Shaping a nanobody to fit the helical surface of LuxU

The target is the phosphorelay protein LuxU, and the site poses a problem of mixed chemistry. Its helices present leucine, isoleucine and phenylalanine side chains among serines, threonines and glutamates, with glycines leaving patches of backbone exposed. A binder has to cover nonpolar surface without stripping water from polar groups that then find no new partner.

The target sequence is: MKFMNRDKLEQLTREIGQDNIPTLLGIFTGELVTYQTQLSKGDLAEKMTYMKEICHALKSSAASFGAESLCEFAIDIDAQVKGGKLQEDQSKVDRMLENLSETHTCYLEFLESIK

The starting nanobody sequence is: EVQLVESGGGVVQPGGSLRLSCAASGFTIGSHNMYWYRQAAGIERELIASILKYDTLLYVDSVKGRFTISRDNSENTMYLQMNSLRAEDTGLYYCAKLLTDDLAEILAEGKIPFVWGQGTLVTVSS

This is the structural model for those sequences.
Amino acid sequence: MKFMNRDKLEQLTREIGQDNIPTLLGIFTGELVTYQTQLSKGDLAEKMTYMKEICHALKSSAASFGAESLCEFAIDIDAQVKGGKLQEDQSKVDRMLENLSETHTCYLEFLESIK
Amino acid sequence: EVQLVESGGGVVQPGGSLRLSCAASGFTIGSHNMYWYRQAAGIERELIASILKYDTLLYVDSVKGRFTISRDNSENTMYLQMNSLRAEDTGLYYCAKLLTDDLAEILAEGKIPFVWGQGTLVTVSS
Repeated sequence: MKFMNRDKLEQLTREIGQDNIPTLLGIFTGELVTYQTQLSKGDLAEKMTYMKEICHALKSSAASFGAESLCEFAIDIDAQVKGGKLQEDQSKVDRMLENLSETHTCYLEFLESIK
Repeated sequence: EVQLVESGGGVVQPGGSLRLSCAASGFTIGSHNMYWYRQAAGIERELIASILKYDTLLYVDSVKGRFTISRDNSENTMYLQMNSLRAEDTGLYYCAKLLTDDLAEILAEGKIPFVWGQGTLVTVSS
């Protein structure tokens, strides 16, 4: 799975217009920083609660932007929540933080490269 | 009520400098992505600089190295420092804030809803 699928991002650009893409990427990258910052706070129970919330939100936004690795992680977590199988697990929080960071880096570099 | 008021525009010779201000009210400027746009006569507004809510600074190539965006959260004001001004920098300069940053809503509507200031005119002429 890719952190950034360029073909999907090109499709989004055609749908929304090239002039709008920098603003959309600014929103998306800002969300990724917000998620990283807030997910780093609190005890494990608080982090798990927040991770459930952002994974539910990320299923659609990560898919729209072509953030496939992040989208797959979010889908998996959301499915575990719905199945009642998600246990408190610091390693899952750590993997989410890493995926958020890697995804953010890819999209910010792309945003900085476009005019 | 959210309001943005630009100021600092004027007439300047090529190579000169100006500093634009965007005074914000009704929200905390440091908690939001903020934008500078400009509009030359007969052309659509173009994005030229952004300061994201976590202080990432973005510039289009035509202003990079010449313009600097910043903000002062204690004054709730954003700035655009413009150096080495050229005739093609002439236009109305607007600051802007997103009305909403809900990506699902924006993507469904297919347009980005901005709150705009009234603009401040910059004229670069010899």

All structures and binding changes described here are computational predictions, not experimental observations. Residues are numbered sequentially along each chain, not by an antibody scheme.

At the start, the binder's CDR1 loop meets target Thr23 and Gly26. CDR2 spans from target Gly26 and Thr34 across to Leu111, while CDR3 covers a patch around target Leu24, Ile27 and Phe65. Each trial makes replacements in the best design so far, called the template, and is compared with it.

Trial 1 makes T56V/L58N, and our model suggests that the pair hinders recognition of the target. In CDR2, Val56 gains packing against target Val33, but Asn58 gives up the contacts that Leu58 makes with target Leu111 and Glu112. Losing that nonpolar cover may outweigh the gain, although the two effects cannot be separated. The template is kept.

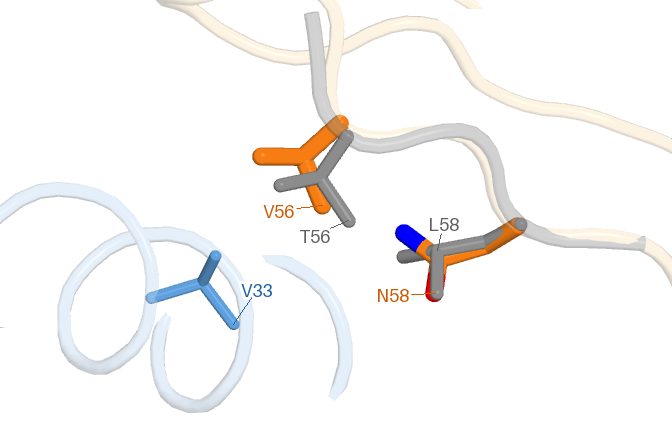
T56V/L58N is shown near target Val33, with the old binder laid onto the new pose, old side chains in gray, new ones in orange and target residues in blue. These views use one predicted model apiece and draw its polar contacts as dashes; only those that persist from model to model count as bonds in the text.

In trial 2, the L58H/L98M variant, the binder's predicted hold on the target is far weaker. In the template, Leu58 lies against target Leu111 and Glu112, and Leu98 of CDR3 against target Ile27. The variant cannot be placed reliably on the target, so its contacts cannot explain the loss. Both leucines stay.

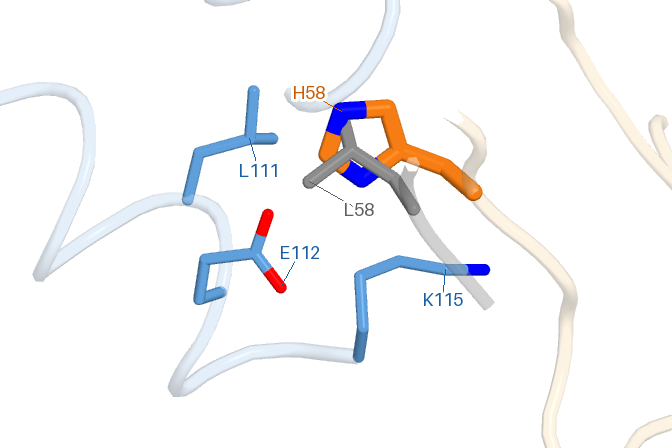
L58H is shown with target Leu111, Glu112 and Lys115.

In trial 3, L52F/L58Y in the binder is expected to raise affinity for the target. Phe52 in CDR2 keeps the leucine's contact with target Gly26 and also reaches Leu111. Tyr58 trades target Leu111 and Glu112 for Pro22 and Lys115. Elsewhere, binder Leu47 meets target Pro22, and binder Phe114 eases away from target Thr23. Flat rings plausibly suit the surfaces that glycine and proline offer, but the credit belongs to the pair, which enters the template.

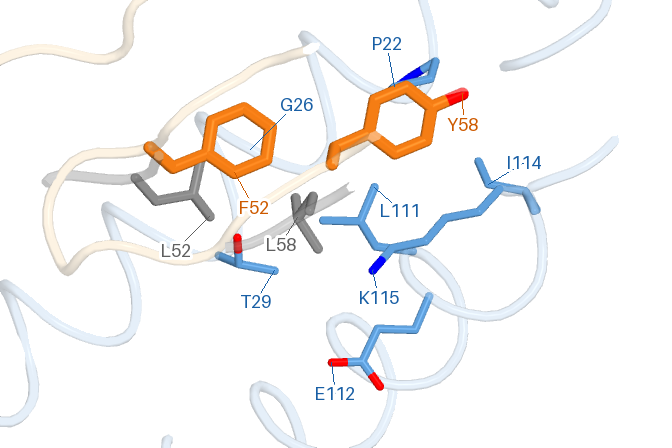
L52F/L58Y is shown with target residues including Pro22, Gly26, Leu111 and Lys115.

Trial 4 makes F114Y, which our model suggests has little effect on recognition of the target. Phe114 in CDR3 only grazes target Thr23, whereas tyrosine forms a hydrogen bond to it, and binder Leu98 now packs there too. The new bond may merely repay the cost of taking a hydroxyl out of water. The template keeps Phe114.

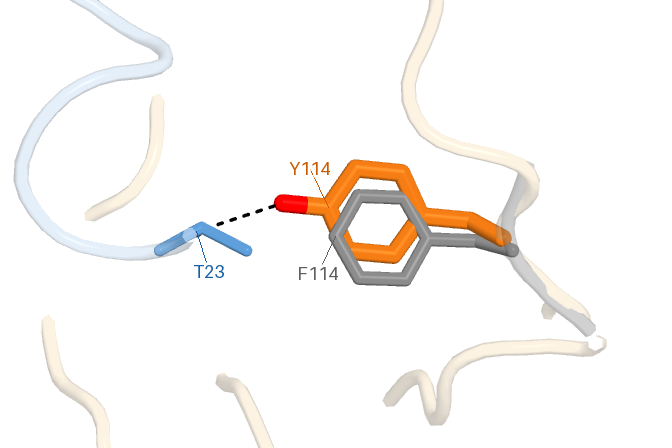
F114Y is shown with target Thr23.

In trial 5, the L57I/I112N variant, the binder's computed hold is much weaker. In the template, the backbone of Leu57 in CDR2 hydrogen-bonds to target Lys115, and Ile112 in CDR3 rests on target Asn20, Thr23 and Leu24. No dependable arrangement emerges for the variant. An amide may be a poor substitute for the isoleucine's packing, or the branching of Ile57 may disturb its backbone. Neither replacement is kept.

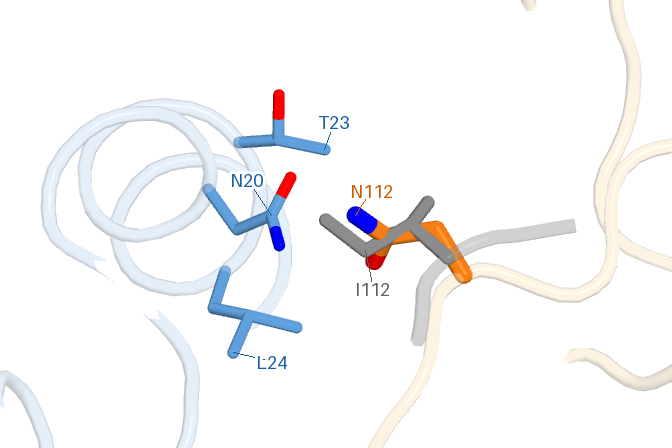
I112N is shown with target Asn20, Thr23 and Leu24.

In trial 6, N33D is expected to increase affinity for the target. Asn33 in CDR1 hydrogen-bonds to the backbone of target Gly26 in the starting design, but in the current template it only brushes Gly26 and Ile27, as does aspartate. Binder Thr56 gains contact with target Leu108, while binder Leu47 leaves target Pro22. These contacts do not clearly explain the benefit of the added negative charge. Asp33 is carried forward.

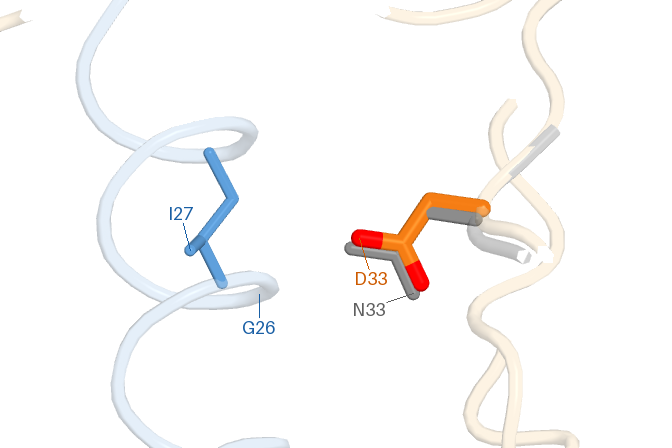
N33D is shown with target Gly26 and Ile27.

Trial 7 makes L98I/G110I, and the model suggests that this impairs recognition. Both positions lie in CDR3. Ile98 still meets target Ile27, and Ile110 packs against target Ile16, which the glycine hardly reaches, so the contacts do not account for the loss. Isoleucine branches next to the backbone and might strain the loop at either position. The template is unchanged.

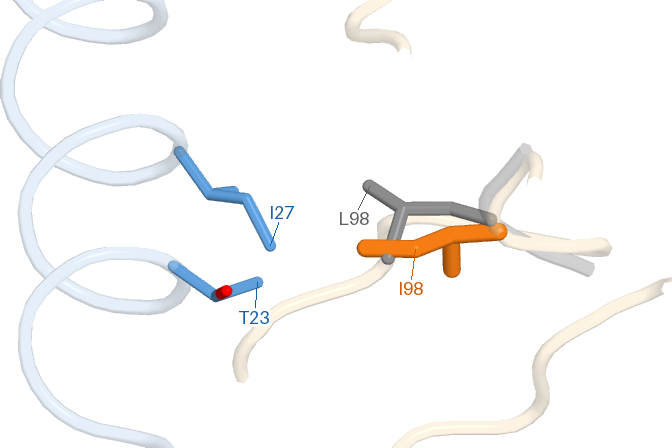
L98I is shown with target Thr23 and Ile27.

In trial 8, the Y54I variant, the binder's hold is predicted to weaken. Tyr54 in CDR2 lies over target Gly30 and Val33 and hydrogen-bonds to Thr34. Isoleucine preserves the packing but loses the bond, which suggests that nonpolar bulk alone is not enough here. Tyr54 stays.

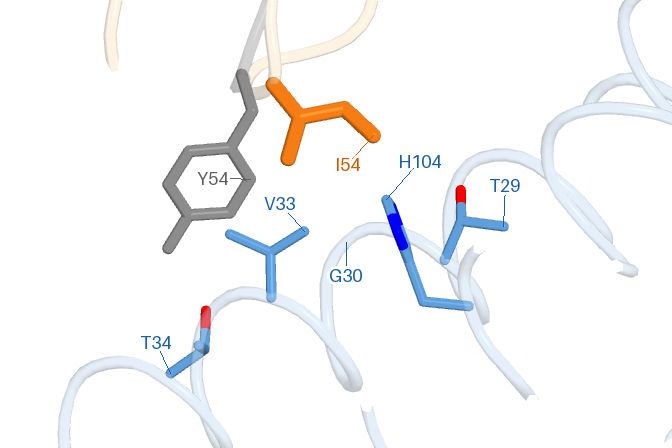
Y54I is shown with target residues including Gly30, Val33 and Thr34.

In trial 9, G110L/P113E is expected to raise affinity for the target. Leu110 covers target Glu15 and Ile16, where glycine offers almost nothing, and binder Leu107 gains contacts with target Ser61, Ser64 and Phe65. Neither proline nor glutamate at binder position 113 touches the target consistently. CDR3 appears to settle more fully onto the site, through the new leucine, the removal of a rigid proline, or both. The pair joins the template.

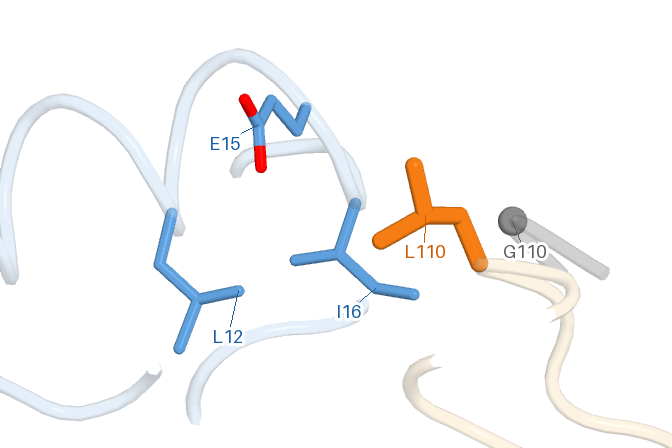
G110L is shown with target Leu12, Glu15 and Ile16.

Trial 10 makes D33N, and our model suggests that the reversion hinders recognition. Either side chain only skims target Gly26 and Ile27, but binder Lys53 loses its contact with target Gly30, and binder Tyr58 loses target Ile114. This agrees with trial 6 and hints that aspartate acts indirectly, perhaps on the seating of CDR2. Asp33 remains.

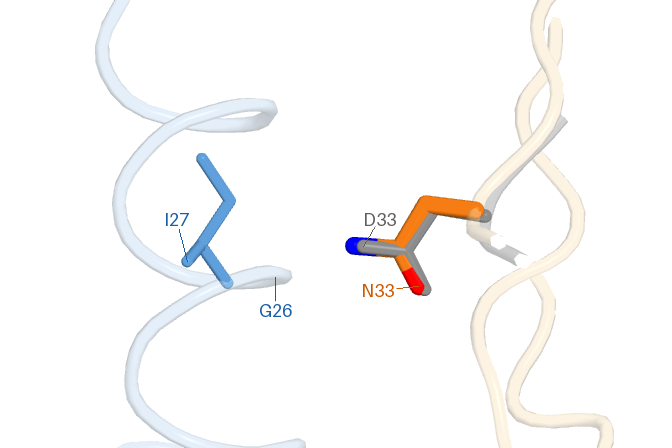
D33N is shown with target Gly26 and Ile27.

In trial 11, the F52L/I112T variant, the modelled hold on the target is far weaker. The template's Phe52 bridges target Gly26 and Leu111, and its Ile112 lies against target Ile16, Asn20 and Thr23. Both replacements remove nonpolar bulk, a plausible cause, but the variant's placement is too uncertain to show what is lost. Neither is adopted.

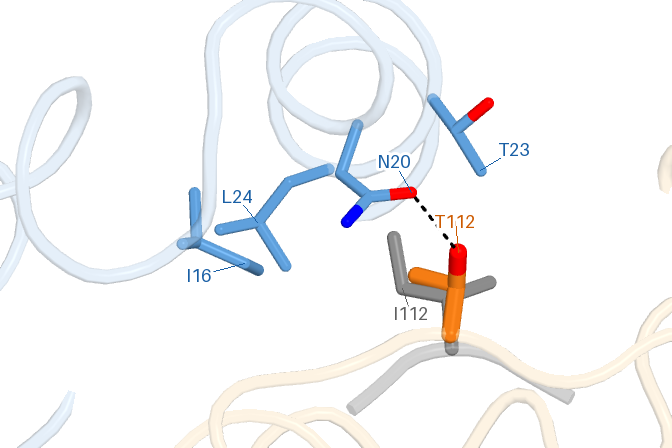
I112T is shown with target Ile16, Asn20, Thr23 and Leu24.

In trial 12, Y35N/Y58A is expected to lower affinity sharply. Tyr35 in CDR1 rests on target Thr23, and Tyr58 on target Pro22, Leu111 and Ile114, while neither smaller residue keeps a lasting contact. CDR2 also rearranges: binder Phe52 exchanges target Leu111 for Gly30, and binder Tyr54 exchanges target Gly30 for Gln38. Removing both rings seems to let the binder slip, and the template retains them.

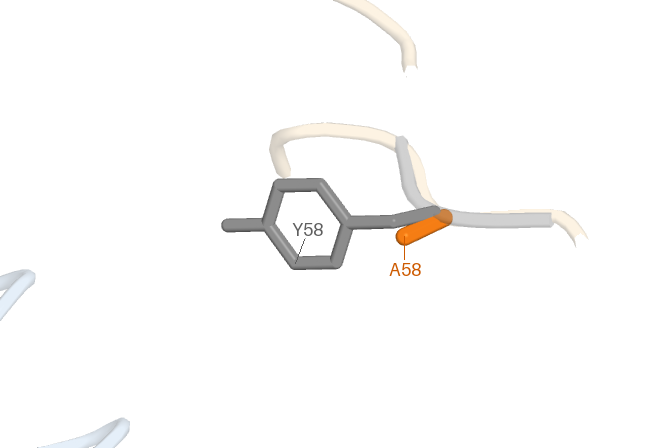
Y58A is shown with the old binder laid onto the new pose and no target residue near enough to draw.

Trial 13 makes F114R, and the model suggests that recognition is essentially unaffected. In place of the phenylalanine's glancing contact with target Thr23, arginine hydrogen-bonds to target Asn20, and binder Leu98 again reaches target Thr23. As with tyrosine, an extra bond from this position brings no clear predicted benefit. Phe114 stays.

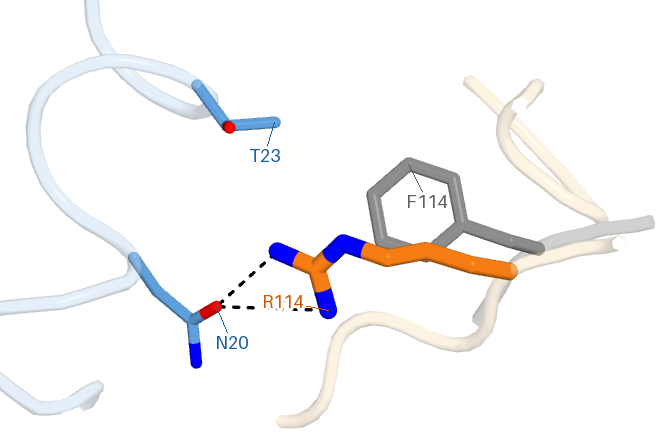
F114R is shown with target Asn20 and Thr23.

In trial 14, the Y58A variant, the binder's predicted hold is weaker. Alanine cannot maintain the tyrosine's contacts with target Pro22, Leu111 and Ile114, so the larger side chain appears to matter in its own right. The loss is smaller than in trial 12, implying that Y35N adds to the damage there. Tyr58 is kept.

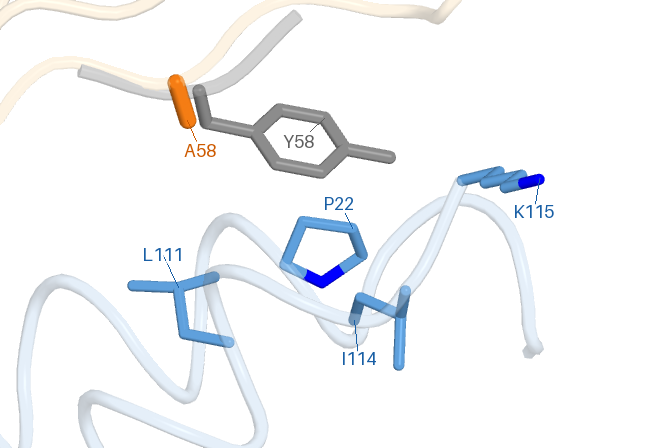
Y58A is shown with target Pro22, Leu111, Ile114 and Lys115.

In trial 15, Y54A/I112M is expected to reduce affinity greatly. Ala54 forfeits the tyrosine's packing on target Gly30, Val33 and Thr34 along with its hydrogen bond, and binder Phe52, Lys53 and Thr56 also lose contacts. Binder Lys64 comes near the similarly charged target Lys115. Met112 keeps the isoleucine's contacts and adds target Leu24, so the alanine is the likelier cause, though it is not tested alone. The template stands.

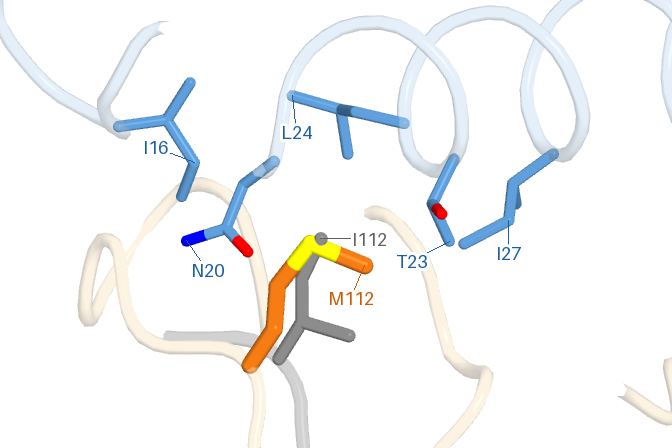
I112M is shown with target Ile16, Asn20, Thr23, Leu24 and Ile27.

Trial 16 makes Y35S, which our model suggests leaves recognition about the same. Serine loses the tyrosine's contact with target Thr23, but binder Phe52 now reaches that residue and binder Leu47 meets target Pro22. Meanwhile, binder Lys53 leaves target Gly30 and binder Leu110 leaves target Ile16. Neighbors can apparently compensate for the missing ring, at least while Tyr58 is present. The template keeps Tyr35.

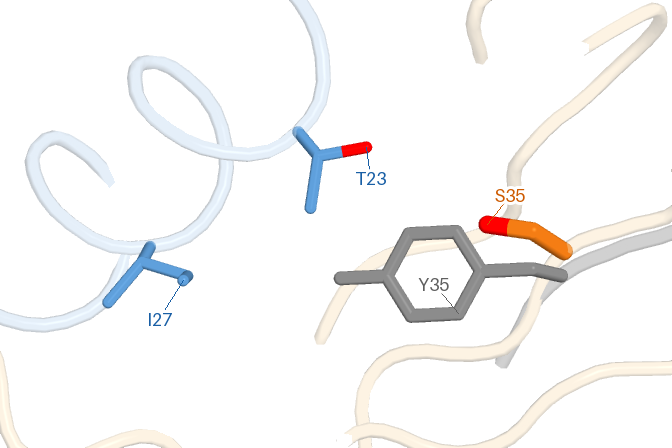
Y35S is shown with target Thr23 and Ile27.

The best design overall is the template from trial 9, carrying N33D/L52F/L58Y/G110L/P113E. It is predicted to bind far better than the starting nanobody, and its interface is modelled with confidence.

Its sequence is: EVQLVESGGGVVQPGGSLRLSCAASGFTIGSHDMYWYRQAAGIERELIASIFKYDTLYYVDSVKGRFTISRDNSENTMYLQMNSLRAEDTGLYYCAKLLTDDLAEILAELKIEFVWGQGTLVTVSS

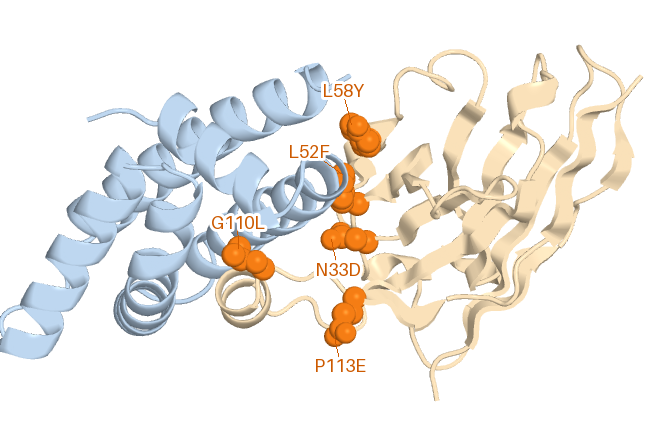
The final complex is shown with the target in pale blue, the binder in pale orange and the side chains that differ from the start as orange spheres.

Against this target, the predictions favor aromatic side chains in CDR2 and aliphatic ones in CDR3. In CDR2, single replacements support Tyr54, which combines packing with a hydrogen bond to target Thr34, and Tyr58, which spans target Pro22, Leu111 and Ile114. Binder Phe52, over target Gly26, is supported only by paired changes. In CDR3, Leu98, Leu103, Leu107, Leu110 and Ile112 cover the surface around target Ile16, Thr23, Ile27 and Phe65, although none is tested alone. Aspartate is favored over asparagine at binder position 33 despite little direct contact, and the separate contribution of binder Glu113 is unknown.

The predictions argue against shrinking the CDR2 rings, and against combinations that put a small polar residue at binder position 112 or alter Leu98. Serine is tolerated at binder position 35, but removing that ring together with Tyr58 is costly, and new hydrogen bonds from binder position 114 offer no expected gain in affinity.